# Antibody design against ribosomal protein uL29

The target is the archaeal large ribosomal subunit protein uL29: MAILRSDEIQGMDDSEMDERLTQLRKELMKINGVLASGGIPEDVGKAREIKRTIARIKTIKTQKTRGMGSKAQIKGKGEVSKKR

The starting antibody Fv, with its heavy chain (HC) and light chain (LC) each numbered sequentially, is: VH: DVQLQESGPSLVKPSQTLSLTCSVTGDSITNHKLSWIRKFPGNRLEYMGYVNIKGITFYNPSLKSRISITRDTSKNQYYLDLNSVTTEDTATYYCANLYDGYWGQGTLVTVSA VL: DIVLTQSPATLSVTPGNSVSLSCRASQSLINFLHWYQQKSHESPRLLIKYADTLESGIPSRFSGSGSGTDFTLSINSVETEDFGMYFCQQGNNLQATFGGGTKLEIK

Co-folded model of the target and the binder:
């Protein structure tokens, strides 16, 4: 039930990742606004999924920056990044 | 600016493989991702699959056993192969960058005996 | 498996009037829903990204709204050049899908 999967995010450039972060934060702000006014948001599980997706994008952005700095990860054997 | 153009046969016989090329001008395909979409008679659009900026592919599950999307960065081209076609595969085929909204002009492929 | 259901299938309108086109998703998309226009003999044209963000060069009479499962494309004061097909598209790279379309035609 992931909004964006890790392998999908891995294929994005920085511009696309930043745009997705902007949109996800926008939606999270809507949910938080309902909660702050004492309302019941349509789906609190949606907020959790959004937060997880934001964290996933940030982690992958950091890994790409570190990978460029280290160069060791250019080995490339493994599209196995997909994992299991 | 980036331009996409589909090419390939306009007529394919049933049971054969449909093979199309998407030629890209204006930038290297190593900087882009590309989807294949087709439009059936009656105006229904179907996403077929895509190849991301790293060359990794993802396919519509309904086509998974029949479809292959590849690219050749030296020719700046993407390729679509669809195996074992039937008359139900008659459609206009597009290559597109859905994220940026760029589409080729489309190419009609008729599957007929 | 995300299904996008567009309604109505055909919408007849007199130029100058305003219309709204509906797209409903079988699962929450957050705001990852995009709108395309396709006129006869043309390729699809992206109008709106992320439910409500108007693409550069698209007239301001087009607007989008909605989030989650219910989305709307609105055209304020329809012009004759606006007639054609409109598709919503959910936009993740692993599995993109299109709605069945709404034909906007002259009344």
């Amino acid at each position: 039930m992931a909004i964006l999967r890790s392998d999908e995010i891995q294929g994005m450039d920085d511009s696309e990742m930043d745009e997705r972060l902007t949109q996800l934060r926008k939606e999270l702000m809507k949910i938080n606004g309902v909660l702050a006014s004492g309302g019941i948001p349509e789906d609190v599980g949606k907020a959790r999924e959004i937060k997880r997706t934001i964290a996933r994008i940030k982690t992958i952005k950091t890994q790409k920056t570190r990978g460029m700095g280290s160069k060791a990860q250019i080995k490339g054997k493994g599209e196995v990044s997909k994992k299991r | 600016d980036v331009q996409l153009q589909e090419s390939g046969p306009s007529l394919v016989k049933p049971s054969q493989t449909l093979s199309l090329t998407c030629s890209v001008t204006g930038d290297s395909i190593t900087n882009h991702k590309l989807s294949w979409i087709r439009k059936f008679p009656g105006n229904r659009l179907e996403y077929m699959g895509y190849v991301n900026i790293k060359g990794i592919t993802f396919y519509n599950p309904s086509l998974k056993s029949r479809i292959s999307i590849t690219r050749d960065t030296s020719k700046n081209q993407y390729y679509l192969d669809l195996n074992s076609v039937t008359t139900e595969d008659t459609a206009t085929y597009y290559c597109a960058n859905l994220y940026d909204g760029y589409w080729g002009q489309g190419t009609l492929v008729t599957v007929s005996a | 498996d995300i299904v996008l259901t567009q309604s109505p299938a055909t919408l007849s309108v007199t130029p100058g009037n305003s219309v709204s086109l509906s797209c409903r998703a079988s699962q929450s998309l957050i705001n990852f829903l995009h709108w395309y226009q396709q006129k006869s003999h043309e390729s699809p044209r992206l109008l709106i990204k992320y439910a409500d963000t108007l693409e550069s060069g698209i007239p301001s009479r087009f607007s989008g709204s909605g989030s989650g499962t219910d989305f709307t494309l609105s055209i304020n004061s329809v012009e004759t050049e606006d007639f054609g097909m409109y598709f919503c598209q959910q936009g993740n790279n692993l599995q993109a899908t299109f709605g069945g379309g709404t034909k906007l035609e002259i009344k």

All structures and outcomes here come from computation, not from measurement.

## Round 1

Problem: How do HC Y99S, LC N31G and LC L94M affect the starting design?

Solution: Computed binding is about unchanged, and the starting design stays. HC S99 gives up tyrosine's packing on target E16 and E19, and LC G31 loses a hydrogen bond to target Q23. LC M94 trades target R5 for M12 while staying against E8. The pose shifts, and new contacts from HC Y50 and N52 to target E16 may offset the losses.

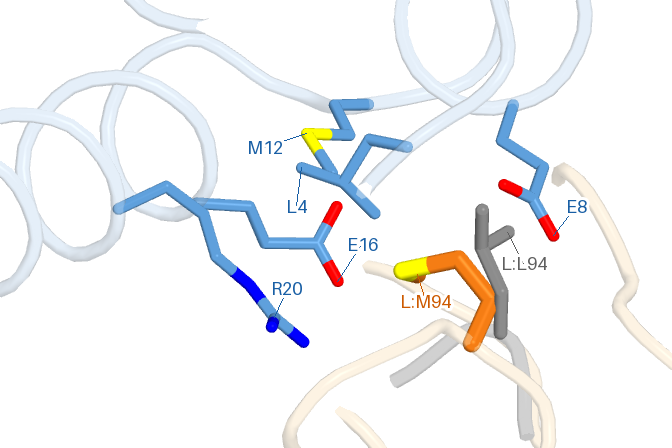
LC L94M near target E8 and M12, with the old binder overlaid on the new pose (old side chain gray, new orange, target blue). The close-ups each come from a single predicted structure, whose polar contacts are dashed; some don't hold up in repeat predictions, and the text doesn't count them.

## Round 2

Problem: What happens with HC N52D and LC I30L?

Solution: The pair ranks better and is carried forward. In CDR-H2, D52 rests against target G11, which asparagine only grazed. In CDR-L1, leucine keeps isoleucine's contacts with target I3, E27, K46 and I50. HC Y99 also gains hydrogen bonds to target S15 and the E16 backbone. A closer heavy-chain fit may explain the gain, but neither mutation is tested alone.

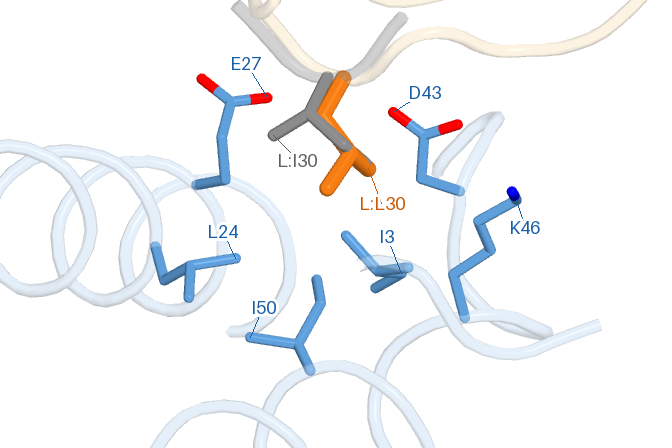
LC I30L among target I3, E27, K46 and I50.

## Round 3

Problem: What does LC N92L, in CDR-L3, do to the best design so far?

Solution: The variant is predicted to bind more tightly, and the mutation is kept. Asparagine hydrogen-bonded to the backbone of target I3, whereas leucine packs against that residue and bonds to target R20 through its own backbone. The pose shifts, bringing LC S28 onto target K46 and drawing LC L30 off I3. Covering the hydrophobic I3 with an aliphatic side chain seems worth more than the lost polar contact.

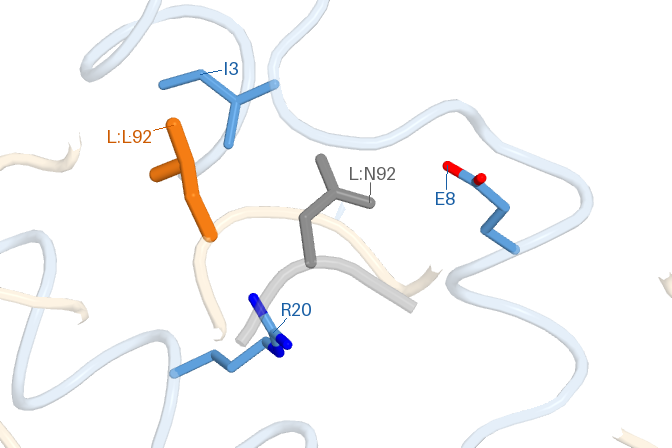
LC N92L beside target I3, E8 and R20.

## Round 4

Problem: How does the design respond to LC N31K and LC L94N?

Solution: Computed binding goes down sharply, so both are dropped. LC N31 hydrogen-bonded to target Q23 and E27, while lysine hardly reaches E27 despite their opposite charges. LC N94 gains hydrogen bonds to target E8 but abandons leucine's packing on target L4 and M12. Losing that hydrophobic contact is a plausible cost, though either mutation could be responsible.

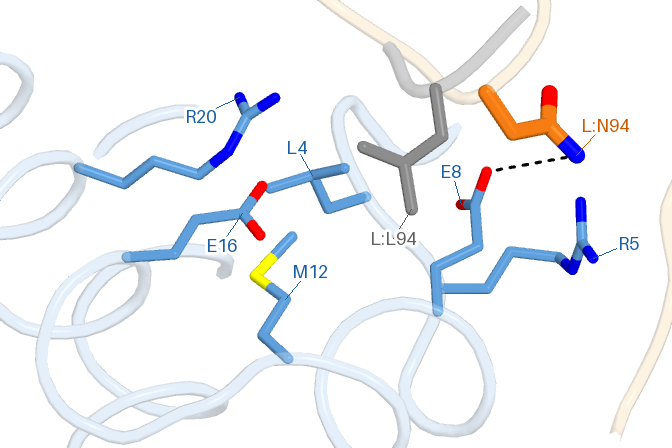
LC L94N near target L4, E8 and M12.

## Round 5

Problem: What is the effect of LC L92F?

Solution: It is predicted to be harmful, and leucine stays. Phenylalanine still lies against target I3, but the backbone hydrogen bond to target R20 disappears, and LC L94 leaves target M12. A salt bridge from LC D52 to target K26 does not make up the difference. The larger ring probably disturbs how CDR-L3 sits.

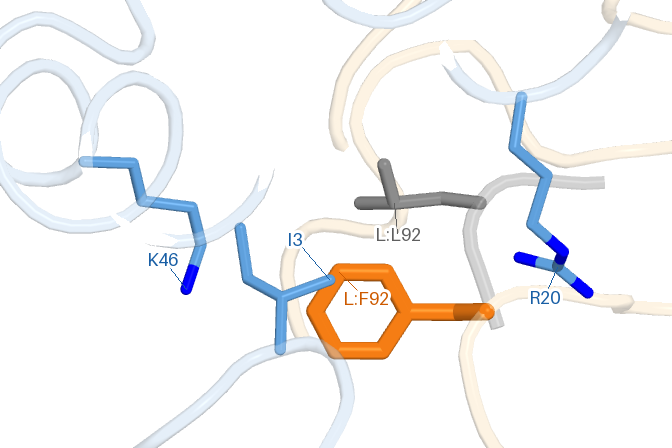
LC L92F with target I3, R20 and K46.

## Round 6

Problem: How does the combination of HC I53H and LC L30W fare?

Solution: It scores far below the best design so far and is discarded. HC H53 still touches target G11 but loses isoleucine's backbone hydrogen bond to it and the packing on target M12. LC W30 spreads onto target I3, L24 and E49 while leaving D43, and LC S28 comes off target K46. The tryptophan may crowd its neighbors, or the CDR-H2 losses may dominate.

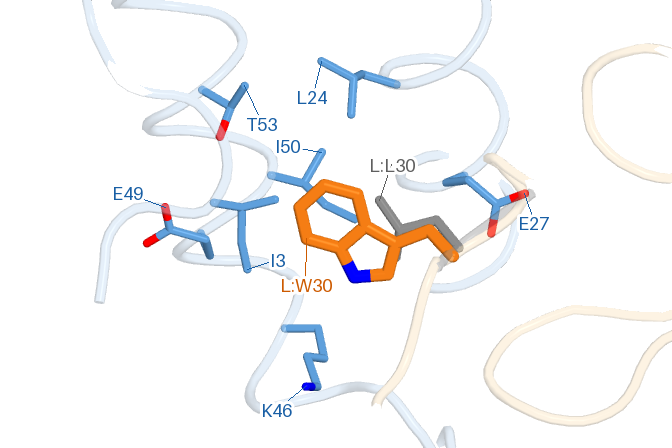
LC L30W among target I3, L24, E27, K46, E49 and I50, with the old binder overlaid on the new pose.

## Round 7

Problem: What follows from HC I53A, HC Y99S and LC S28P?

Solution: Predicted binding is much weaker, and none is kept. The pose moves, and all three positions lose steady contact: HC 53 with target G11 and M12, HC 99 with target S15, E16 and E19, and LC 28 with target D43 and K46. Proline lacks the hydroxyl with which serine could bond to D43. HC Y99S was tolerated in round 1, in different company, so it cannot simply take the blame.

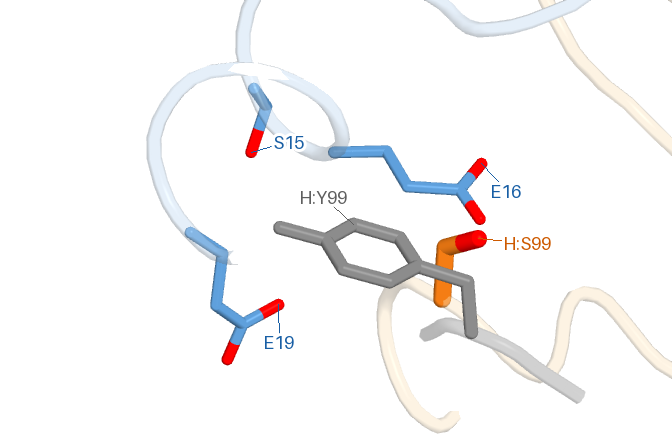
HC Y99S beside target S15, E16 and E19.

## Round 8

Problem: Where do LC F32G and LC L94A leave the design?

Solution: The variant ranks worse and is set aside. LC F32 lay against target Q23 and L24, and LC L94 against target L4, E8 and M12. Glycine and alanine appear too small to hold either patch. In the shifted pose, HC K33 also approaches the like-charged target R20.

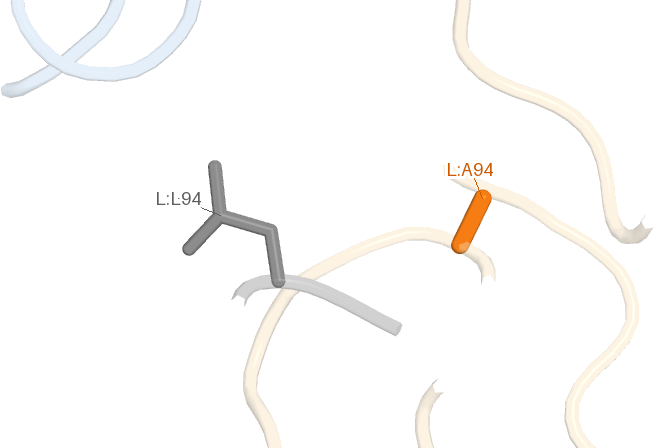
LC L94A, with the old binder overlaid on the new pose and no target residue near enough to draw.

## Round 9

Problem: What comes of HC D52E, LC S28Q and LC F32L?

Solution: Computed binding goes down, so the best design so far stands. The longer HC E52 leaves target G11 and sits near target D13, where the negative charges probably repel. HC I53 also loses G11 as the pose changes. LC Q28 exchanges target D43 and K46 for I3, and LC L32 retains target Q23 but not L24. Their separate costs are unknown.

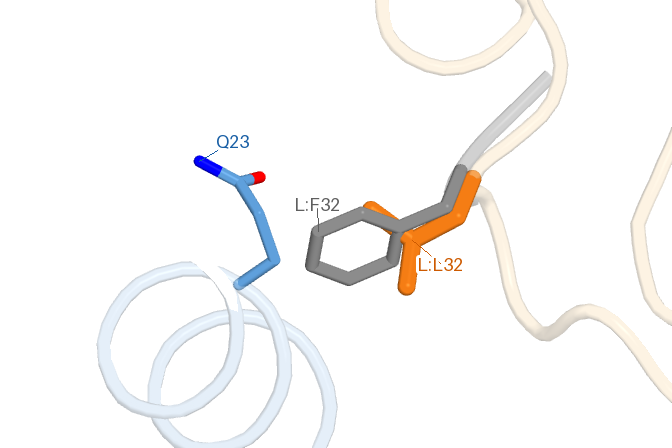
LC F32L beside target Q23, with the old binder overlaid on the new pose.

## Round 10

Problem: How do LC L30A and LC L92Y change predicted binding?

Solution: It falls steeply, and both are rejected. LC A30 touches only target E27, giving up D43, K46 and I50, and neighboring LC N31 loses E27. LC Y92 stays on target I3 and hydrogen-bonds to K46, but lacks the backbone bond to R20, as phenylalanine did. An underfilled site at LC 30 may compound an awkward ring at LC 92.

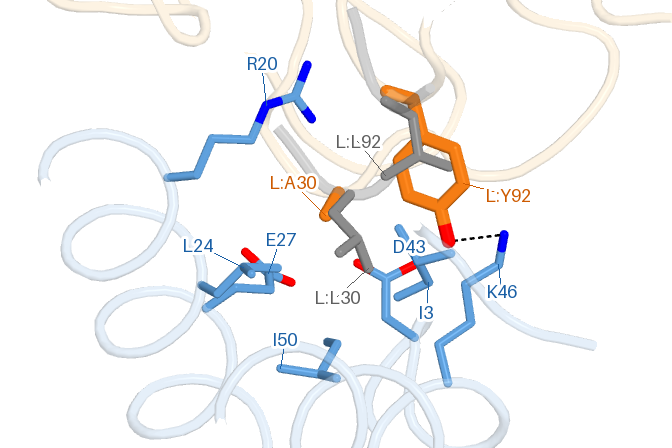
LC L92Y and LC L30A with target I3, R20, E27, D43, K46 and I50.

## Round 11

Problem: What do HC Y99L, LC L30R and LC N93F do together?

Solution: They rank far worse and are not retained. The complex cannot be modelled reliably, so there are no new contacts to explain the result. The mutations replace the ring against target S15, E16 and E19, put a charge where leucine met target I50, and enlarge a residue that only brushed target I3, L4 and R20.

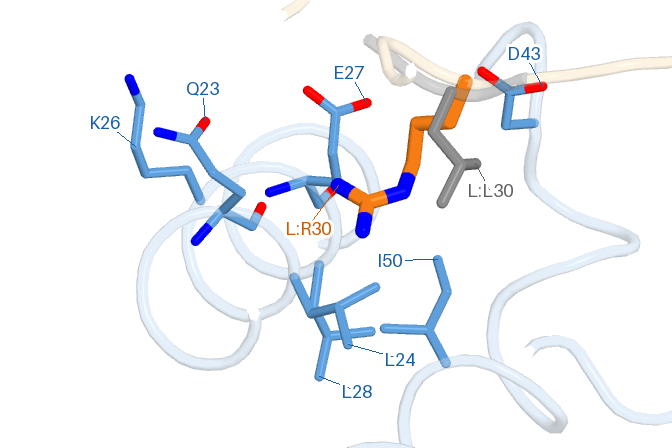
LC L30R near target E27, D43 and I50, with the variant overlaid on the earlier pose.

## Round 12

Problem: What is the result of HC Y99F, LC N31D and LC L92F?

Solution: The variant is predicted to bind far more weakly and is dropped. HC F99 preserves packing on target S15, E16 and E19 without tyrosine's hydrogen bonds. LC D31 forms a salt bridge with target K30, but loses its bonds to Q23 and E27 and sets its negative charge beside E27. LC F92, already unfavorable alone, touches target M1 and I3 but again loses R20. The pose shifts, and the light-chain mutations are the likelier culprits.

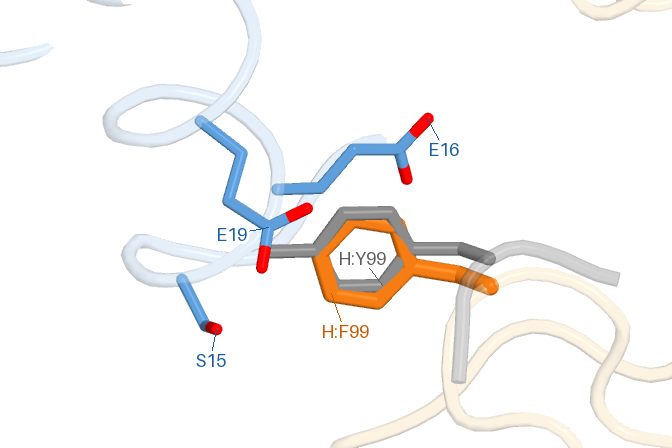
HC Y99F against target S15, E16 and E19.

## Round 13

Problem: How does a design with LC L30T and LC L94K compare?

Solution: It scores well below the best design so far, which remains in place. No dependable pose emerges, so any explanation is tentative. A small polar threonine replaces the leucine against target K46 and I50, and a charged lysine replaces the one against target L4 and M12. Both could weaken hydrophobic packing.

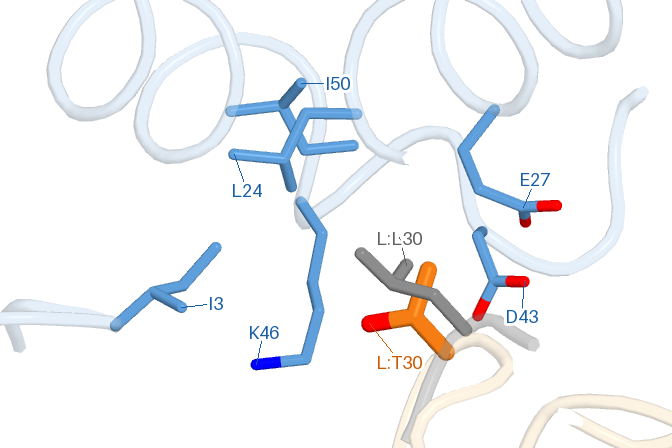
LC L30T near target E27, D43, K46 and I50, with the variant overlaid on the earlier pose.

## Round 14

Problem: What happens with LC L30R, LC Y50H and LC L92I?

Solution: Computed binding drops heavily, and none is carried forward. The antibody's placement is too uncertain for contacts to explain why. Arginine again replaces the leucine against target I50, histidine shrinks the CDR-L2 ring against target E19 and Q23, and isoleucine moves the branch point of the side chain against target I3.

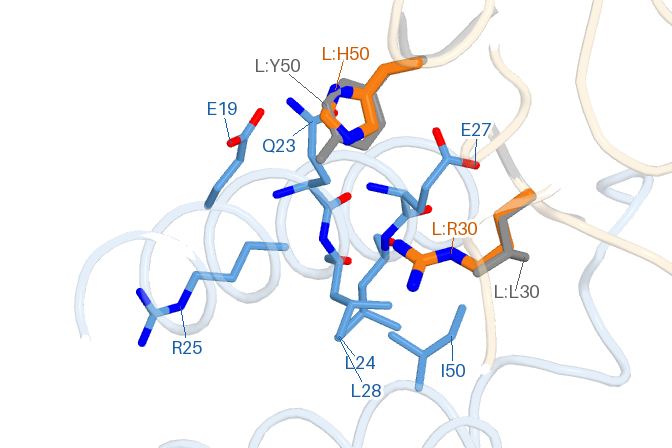
LC L30R and LC Y50H near target E19, Q23, E27 and I50, with the variant overlaid on the earlier pose.

## Round 15

Problem: How do HC K54R, HC Y99F and LC N93I affect the design?

Solution: The variant scores above the best design so far, and all three are kept. HC R54 retains lysine's contact with target Q10, adds G11 and hydrogen-bonds to the D7 backbone, while HC F58 also settles against D7. LC I93 packs on target I3, which asparagine only skimmed. HC F99 stays against target S15, E16 and E19, suggesting that tyrosine's hydroxyl is dispensable here. The credit cannot be divided among the three.

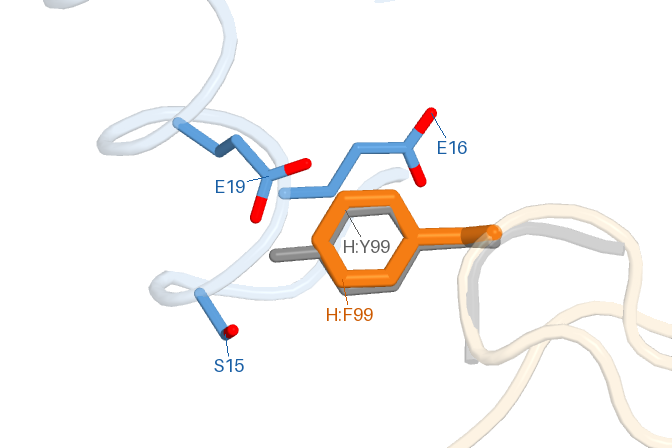
HC Y99F with target S15, E16 and E19.

## The final design

The overall best carries HC N52D, K54R and Y99F with LC I30L, N92L and N93I. It ranks far better than the start, and its interface is predicted with confidence.

Its sequence is: VH: DVQLQESGPSLVKPSQTLSLTCSVTGDSITNHKLSWIRKFPGNRLEYMGYVDIRGITFYNPSLKSRISITRDTSKNQYYLDLNSVTTEDTATYYCANLFDGYWGQGTLVTVSA VL: DIVLTQSPATLSVTPGNSVSLSCRASQSLLNFLHWYQQKSHESPRLLIKYADTLESGIPSRFSGSGSGTDFTLSINSVETEDFGMYFCQQGLILQATFGGGTKLEIK

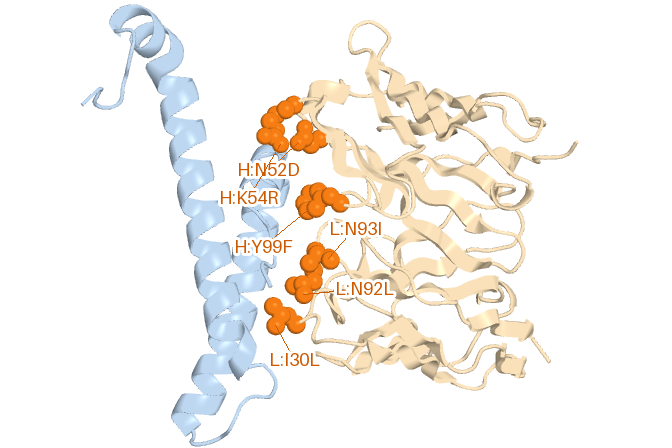
The final complex, with the target pale blue, the binder pale orange and side chains that differ from the start as orange spheres.

## What this target wants

The predictions favor aliphatic side chains on the target's hydrophobic N-terminal residues: leucine at LC 92 and isoleucine at LC 93 against I3, and leucine at LC 94 against L4 and M12. LC 30 suits a similarly sized aliphatic residue against target K46 and I50. The favored design also places aromatic rings at HC 99, LC 32 and LC 50, along the target helix from S15 to L24.

Around this packing, it keeps salt bridges from HC K33 to target E16 and LC K49 to target E19, and neutral hydrogen-bonding side chains at LC S28 and N31. HC D52, I53 and R54 gather around target G11.

The predictions argue against an aromatic residue at LC 92. More tentatively, because these mutations come in combinations, they disfavor small, bulky or charged residues at LC 30, small or polar ones at LC 94, a charge at LC 31, replacing HC I53, shrinking LC F32, and a longer acid at HC 52 near target D13.